Student: The target is methylglyoxal synthase: MKKHTLIAIIAHDNKKADMIQFLIKNGIVLQHDKIKLIATGILGRNAEKSGFKVKKMLPCLMGGDAQIASKVAQGKINVVFMFTDPLVTNAHEVDIKMLVRICDVHNVPLATNEATAQLFLNAIVQRL

The starting minibinder is: SKKTYTKAERKRILREFYEEVGIAGKYTDEDIDSFADYFIKNGDFAEYFDDDDPFWNDDDDDNQ

Modelled complex:
Amino acid sequence: MKKHTLIAIIAHDNKKADMIQFLIKNGIVLQHDKIKLIATGILGRNAEKSGFKVKKMLPCLMGGDAQIASKVAQGKINVVFMFTDPLVTNAHEVDIKMLVRICDVHNVPLATNEATAQLFLNAIVQRL
Amino acid sequence: SKKTYTKAERKRILREFYEEVGIAGKYTDEDIDSFADYFIKNGDFAEYFDDDDPFWNDDDDDNQ
């Protein structure tokens, strides 16, 4: 049976544009019928404006990162792309430690930068 | 979902979610009150918490 690959996307505020450019760069693959996208609310709205079908979670401010972590723990998410700015200390930004921990506990691939996300996406494409 | 929620219901659901995922200490009652108002202005509250949404189903089920 064919399975969907569910990709969660999340980013610090100053990396959201980089995430959107990454999606556009890989648009043919990411709009494939076997690919599903989930995003935090603001990032998801921006992705929709760029033509992607995406399931939106809460904004990060309101706990969207925790929602994604919960879905990882439930076995619902196959891979996470989390573009981080290593200089960010804002308490309302993405909780990096939580997401790394939950992905490690549940053995879910996690990419924290575009280069890693591209390698993961290339591997996903080979299995489509 | 087309179900509408009162503000009190939205606050309760947010608190339950935060307790369940272990982040209840991150938000004050004032924060939760403000978040509940956000949904009145910005869309369908159910969209964010619908675990029964077919989106989450893997309809290419290995069991067929």

Where do they meet?

Tutor: Binder Y18, Y27, F35, Y38 and F39 gather around target loop residue M62, while Y48 and F49 cover target L58. Binder F55 and W56 lie against target strand residues L6 and I38, and binder D51 and D53 pair with target K71 and K55. All structures and binding changes here are computed predictions, not laboratory measurements.

Student: What does K26R+E47S do? Binder loop residue K26 grazes target A91, and E47, in helix 3, makes a backbone hydrogen bond to target K55.

Tutor: It is expected to enhance affinity and becomes the current lead. S47 keeps that bond, while R26 forms salt bridges with target D65 and D95. Arginine's broad charged group probably suits this acidic pair, though neither substitution is tested alone.

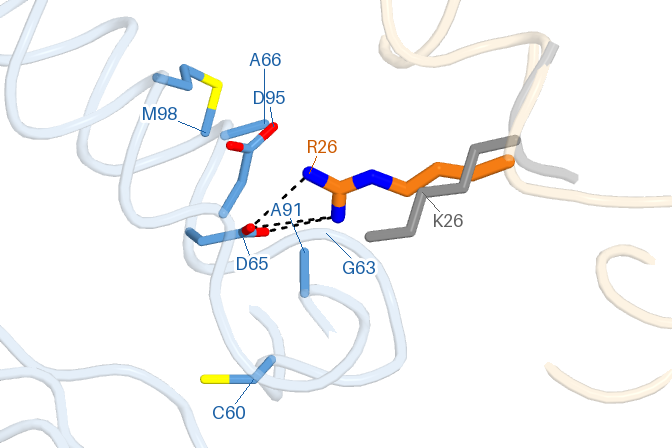
K26R near target D65 and D95, with the old side chain gray, the new one orange and target residues blue. Throughout, dashed lines are the polar contacts of just the one model drawn; the discussion ignores those that don't recur across predictions.

Student: And R10I+I13K, at helix 1 positions with no lasting target contact?

Tutor: This variant ranks higher and takes over as the current lead. Neither new residue engages the target, so the contacts leave the gain unexplained.

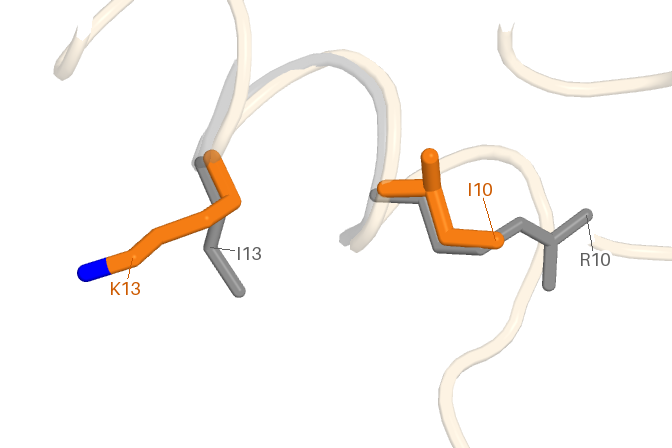
R10I and I13K, with no target residue close enough to show.

Student: What about T4H+F39L+D58E? T4 is off the interface, F39 in helix 2 touches target L58 and M62, and D58 in the tail meets target K3.

Tutor: It is predicted to bind more weakly, so the current lead stays. L39 keeps both partners, and E58 bonds to target H4 and K36. Perhaps the smaller leucine fills the hydrophobic patch less well, but the cause isn't isolated.

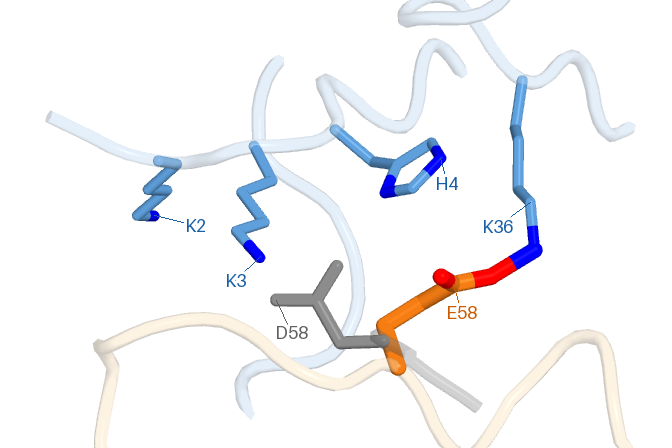
D58E beside target K3, H4 and K36.

Student: How does T4H+D33E+N42E fare? None of the old residues, the latter two in helix 2, holds a target contact.

Tutor: It is predicted to bind more tightly and is now the current lead. E42 just reaches target R45, and binder F39 adds contact with target P59. Charge attraction may help, although that contact is marginal and the other substitutions may contribute.

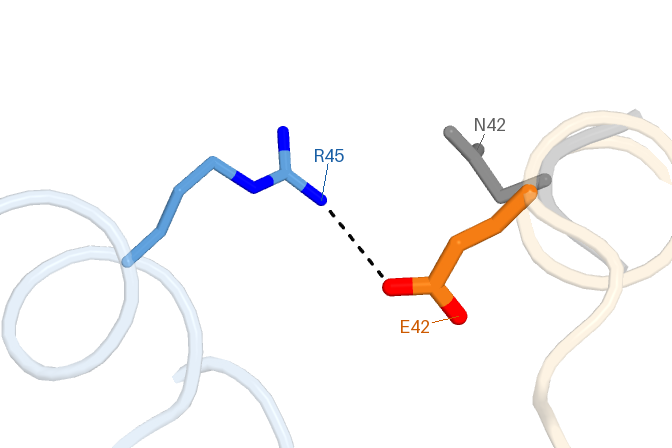
N42E near target R45.

Student: What happens with Y48N+P54W? Y48 in helix 3 lies across target K56, M57 and L58, while loop residue P54 brushes target K36.

Tutor: The variant ranks far lower. N48 hydrogen-bonds to the target M57 backbone but leaves K56, and W54 finds no partner. Binder D53 loses its salt bridge and F55 its backbone bond. Losing either the aromatic surface or proline's rigidity could be responsible.

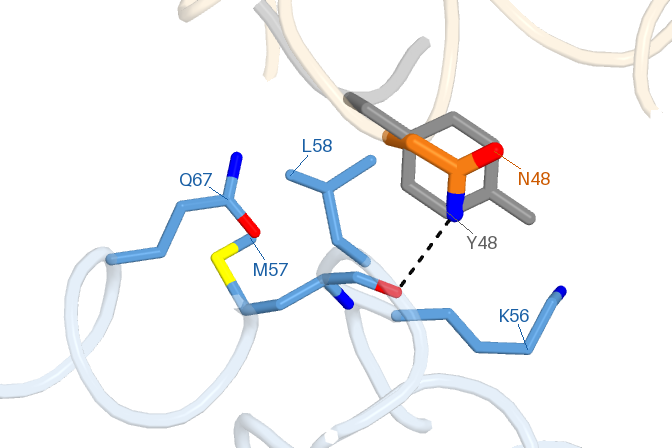
Y48N beside target K56, M57, L58 and Q67.

Student: And L14M+I23E+R26H? L14 skims target L58, I23 rests against target A66, and R26 bridges the two aspartates.

Tutor: That is expected to reduce affinity. M14 settles against L58, but E23 largely leaves A66 and H26 makes no salt bridges. A shorter, mostly neutral histidine and an added acid probably suit this acidic neighborhood poorly.

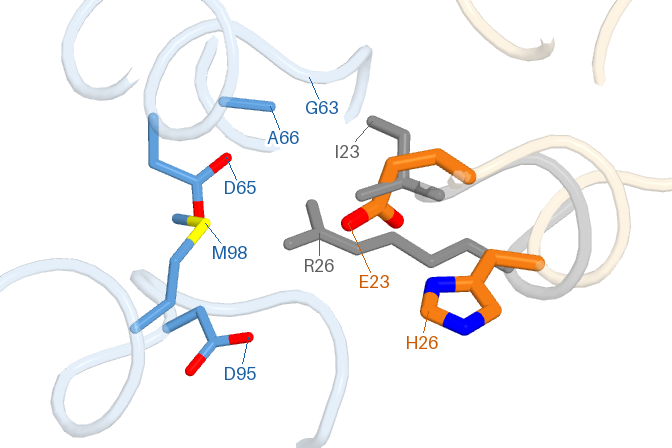
R26H and I23E near target D65, A66 and D95.

Student: Consider R26K+D53E. Both loop residues make salt bridges, R26 to target D65 and D95, and D53 to target K55.

Tutor: Predicted binding is much weaker. All those bridges disappear, with K26 only grazing target A91. Both charges are preserved, which suggests that side-chain shape and length matter too.

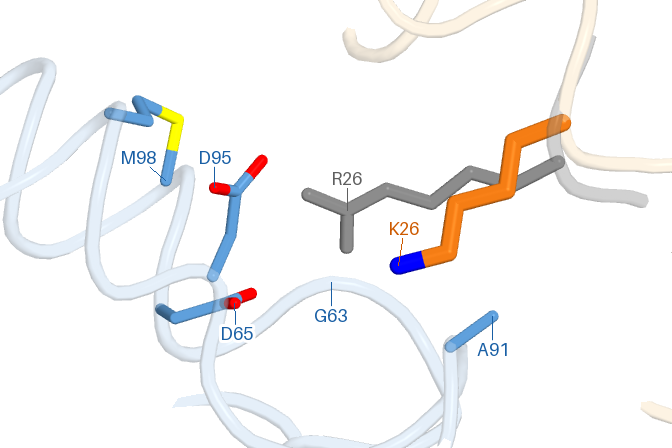
R26K near target D65, A91 and D95.

Student: What of Y18I+D60E+D61E? Y18 in helix 1 touches target M62 and hydrogen-bonds to its backbone; the tail aspartates have no stable partners.

Tutor: It ranks far below the current lead. E60 reaches target H4, but I18 loses M62 altogether. Isoleucine lacks tyrosine's reach and hydroxyl, a plausible cause.

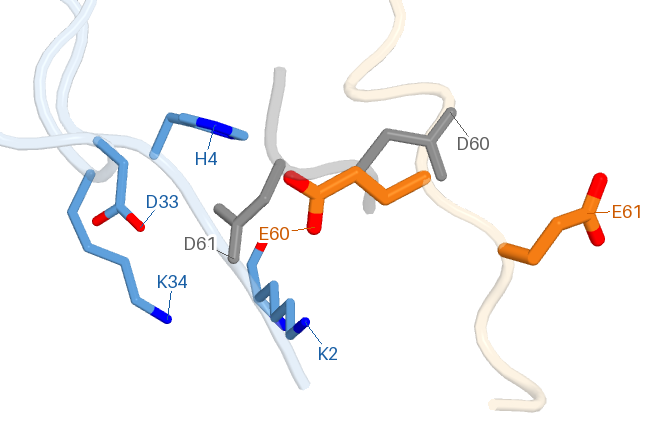
D60E and D61E near target K2, H4, D33 and K34.

Student: And R26K+E42N? That restores two starting residues where R26 bridges the aspartates and E42 brushes target R45.

Tutor: The pair is expected to reduce affinity. K26 only skims target H92, and N42 leaves R45. Again, lysine seems unable to stand in for arginine.

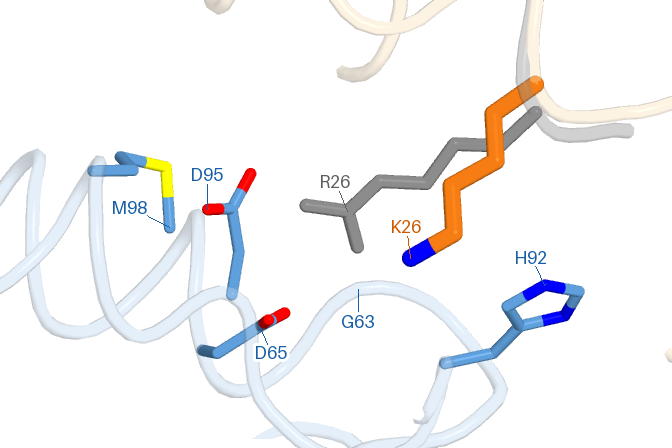
R26K near target D65, H92 and D95.

Student: How about S47D+P54E? S47 has the backbone bond to target K55, and P54 lightly contacts target K36.

Tutor: It is predicted to bind much more weakly. D47 loses that bond and E54 has no partner, although binder D44 and Y48 gain bonds to target R45. Despite the nearby target lysines, these acids may unsettle the local backbone.

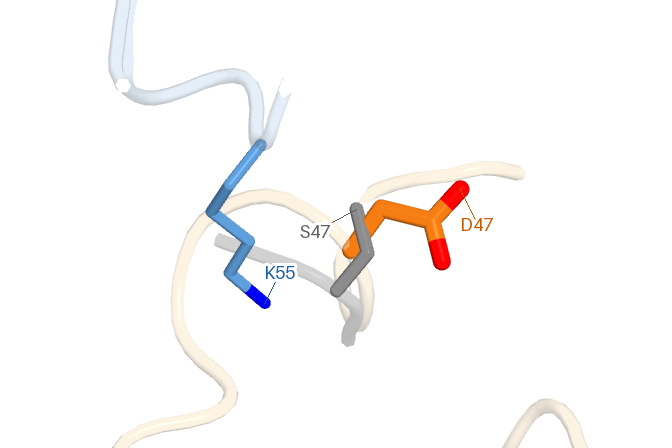
S47D beside target K55.

Student: What does L14Y+Y18I+D58Q give? L14 grazes target L58, Y18 holds target M62, and D58 meets target K3.

Tutor: This ranks lower. I18 again loses M62 and Q58 makes only fleeting contacts, but Y14 hydrogen-bonds to the M62 backbone. That replacement bond may explain why the drop is smaller than with the earlier Y18I variant.

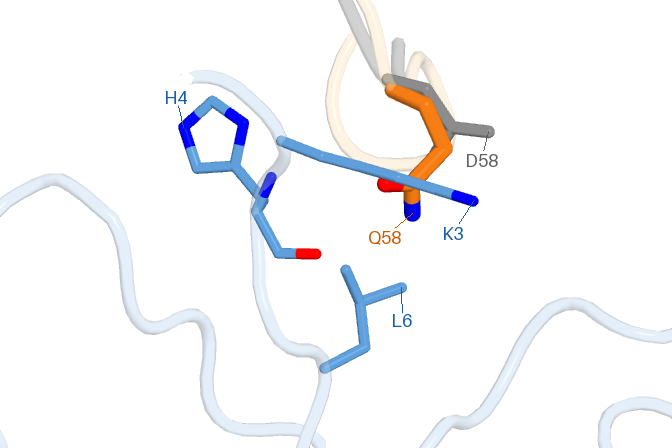
D58Q near target K3, H4 and L6.

Student: And F17M+Y18R+F55S? F17 touches target L58 and Q67, Y18 holds M62, and F55 spans target L6, K36, L37, I38 and K55.

Tutor: Expected affinity falls sharply. The binder can't be placed reliably, so no new contacts can be read. Removing three aromatic rings probably undermines both hydrophobic patches.

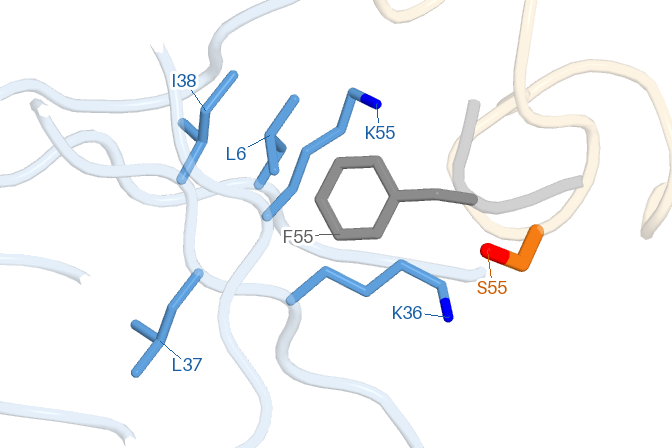
F55S with target L6, K36, L37, I38 and K55.

Student: What about E42I+N63D? E42 brushes target R45, and N63, near the tail's end, has no regular partner.

Tutor: The prediction is weaker binding. Neither new residue engages the target, and binder F17, F39 and F55 each lose a contact. Removing the charge near R45 may contribute.

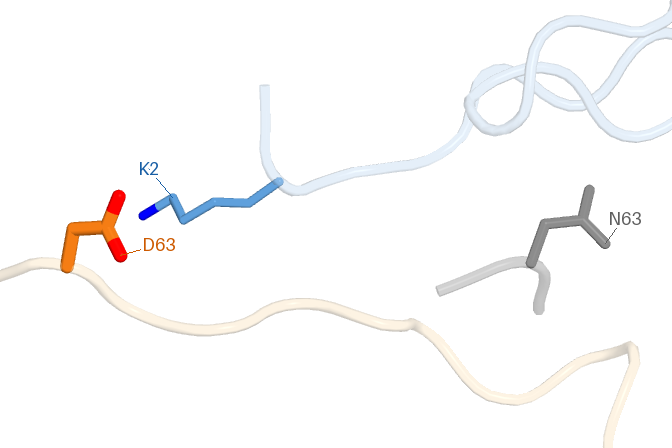
N63D near target K2, with the old binder laid onto the new pose.

Student: How does Y18D+D59N compare? Y18 bonds to target M62, and D59 grazes target K2.

Tutor: It ranks far lower, and its placement is too uncertain to interpret. A short, charged aspartate seems a poor replacement for a ring against methionine, though D59N may share responsibility.

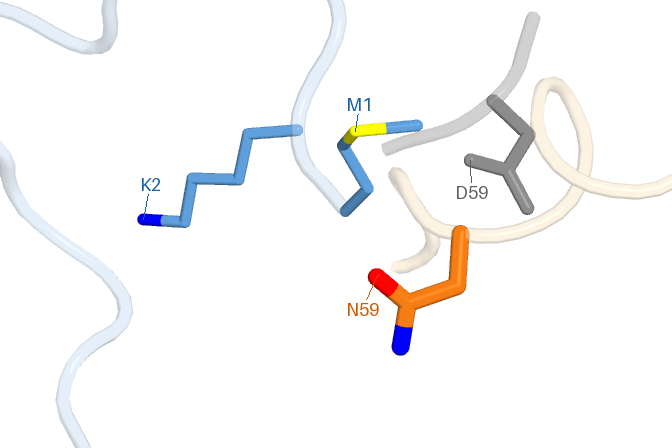
D59N near target M1 and K2.

Student: And E42D+P54R, where the old residues lightly touch target R45 and K36, respectively?

Tutor: It is expected to reduce affinity. D42 gains a salt bridge to R45 and R54 still skims K36, but binder S47 and D53 both lose their bonds to target K55. Replacing proline may disturb the loop enough to outweigh the new bridge.

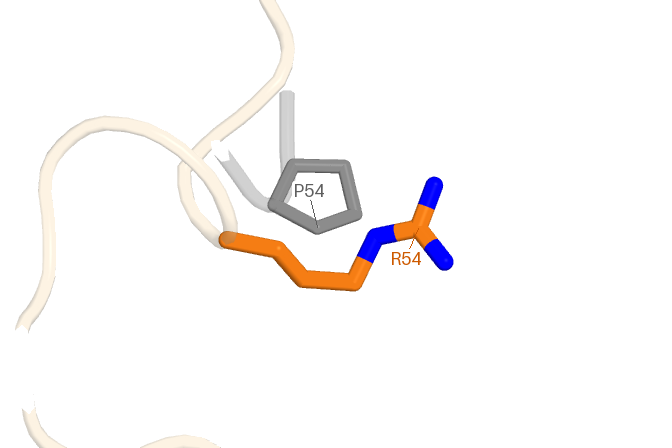
P54R, with no target residue close enough to show.

Student: What happens with G25K+R26K+P54D? Loop residue G25 has no target partner, R26 bridges the aspartates, and P54 brushes target K36.

Tutor: It is predicted to bind far more weakly. Neither lysine engages the target, D54 only grazes K36, and binder I23 and D53 lose their contacts. Besides losing arginine's bridges, the variant may distort two loops by replacing glycine and proline.

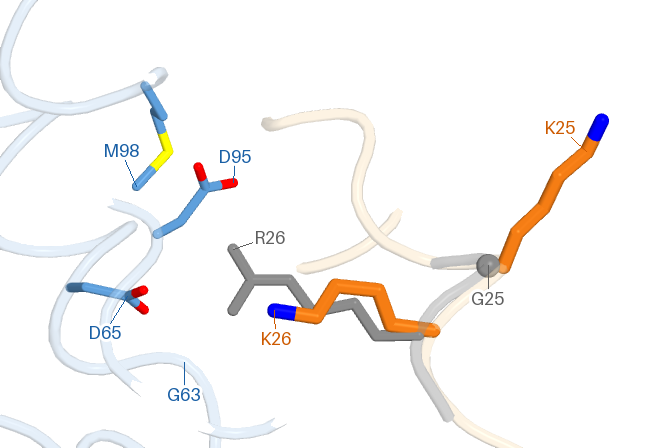
R26K and G25K near target D65 and D95.

Student: Which design comes out best?

Tutor: The current lead, carrying T4H+R10I+I13K+K26R+D33E+N42E+E47S. It ranks far above the start and has a confidently predicted interface.

Its sequence is: SKKHYTKAEIKRKLREFYEEVGIAGRYTDEDIESFADYFIKEGDFASYFDDDDPFWNDDDDDNQ

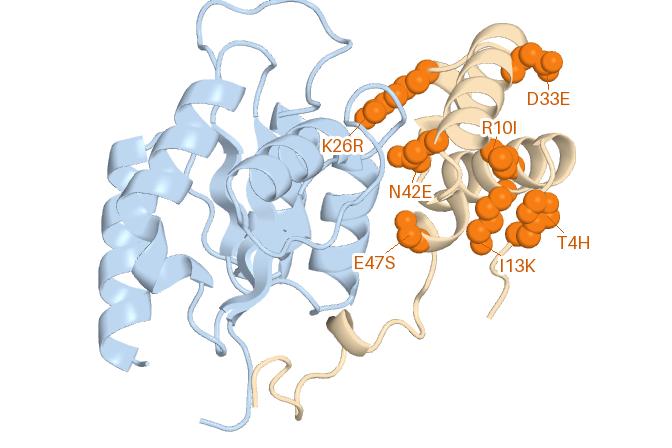
The final complex, with the target pale blue, the binder pale orange and side chains that differ from the start as orange spheres.

Student: So what does this target want from a binder?

Tutor: The predictions favor aromatic cover on two hydrophobic patches. Binder F17, Y18, Y27, F35, Y38, F39, Y48 and F49 surround target L58 and M62, with Y18 and Y27 also hydrogen-bonding to the target backbone. Binder F55 and W56 cover target L6 and I38.

Around these patches, they favor arginine at binder position 26 for target D65 and D95, hydrophobic I23 against target A66, and aspartates at 51 and 53 for target K71 and K55. More tentatively, they favor glutamate at 42 and proline at 54, which appears to support the loop.

Since substitutions always come in groups, individual effects remain inferences. Still, the predictions argue against replacing the interface aromatics, exchanging R26 for lysine or histidine, or giving up established contacts for a new bond at the edge.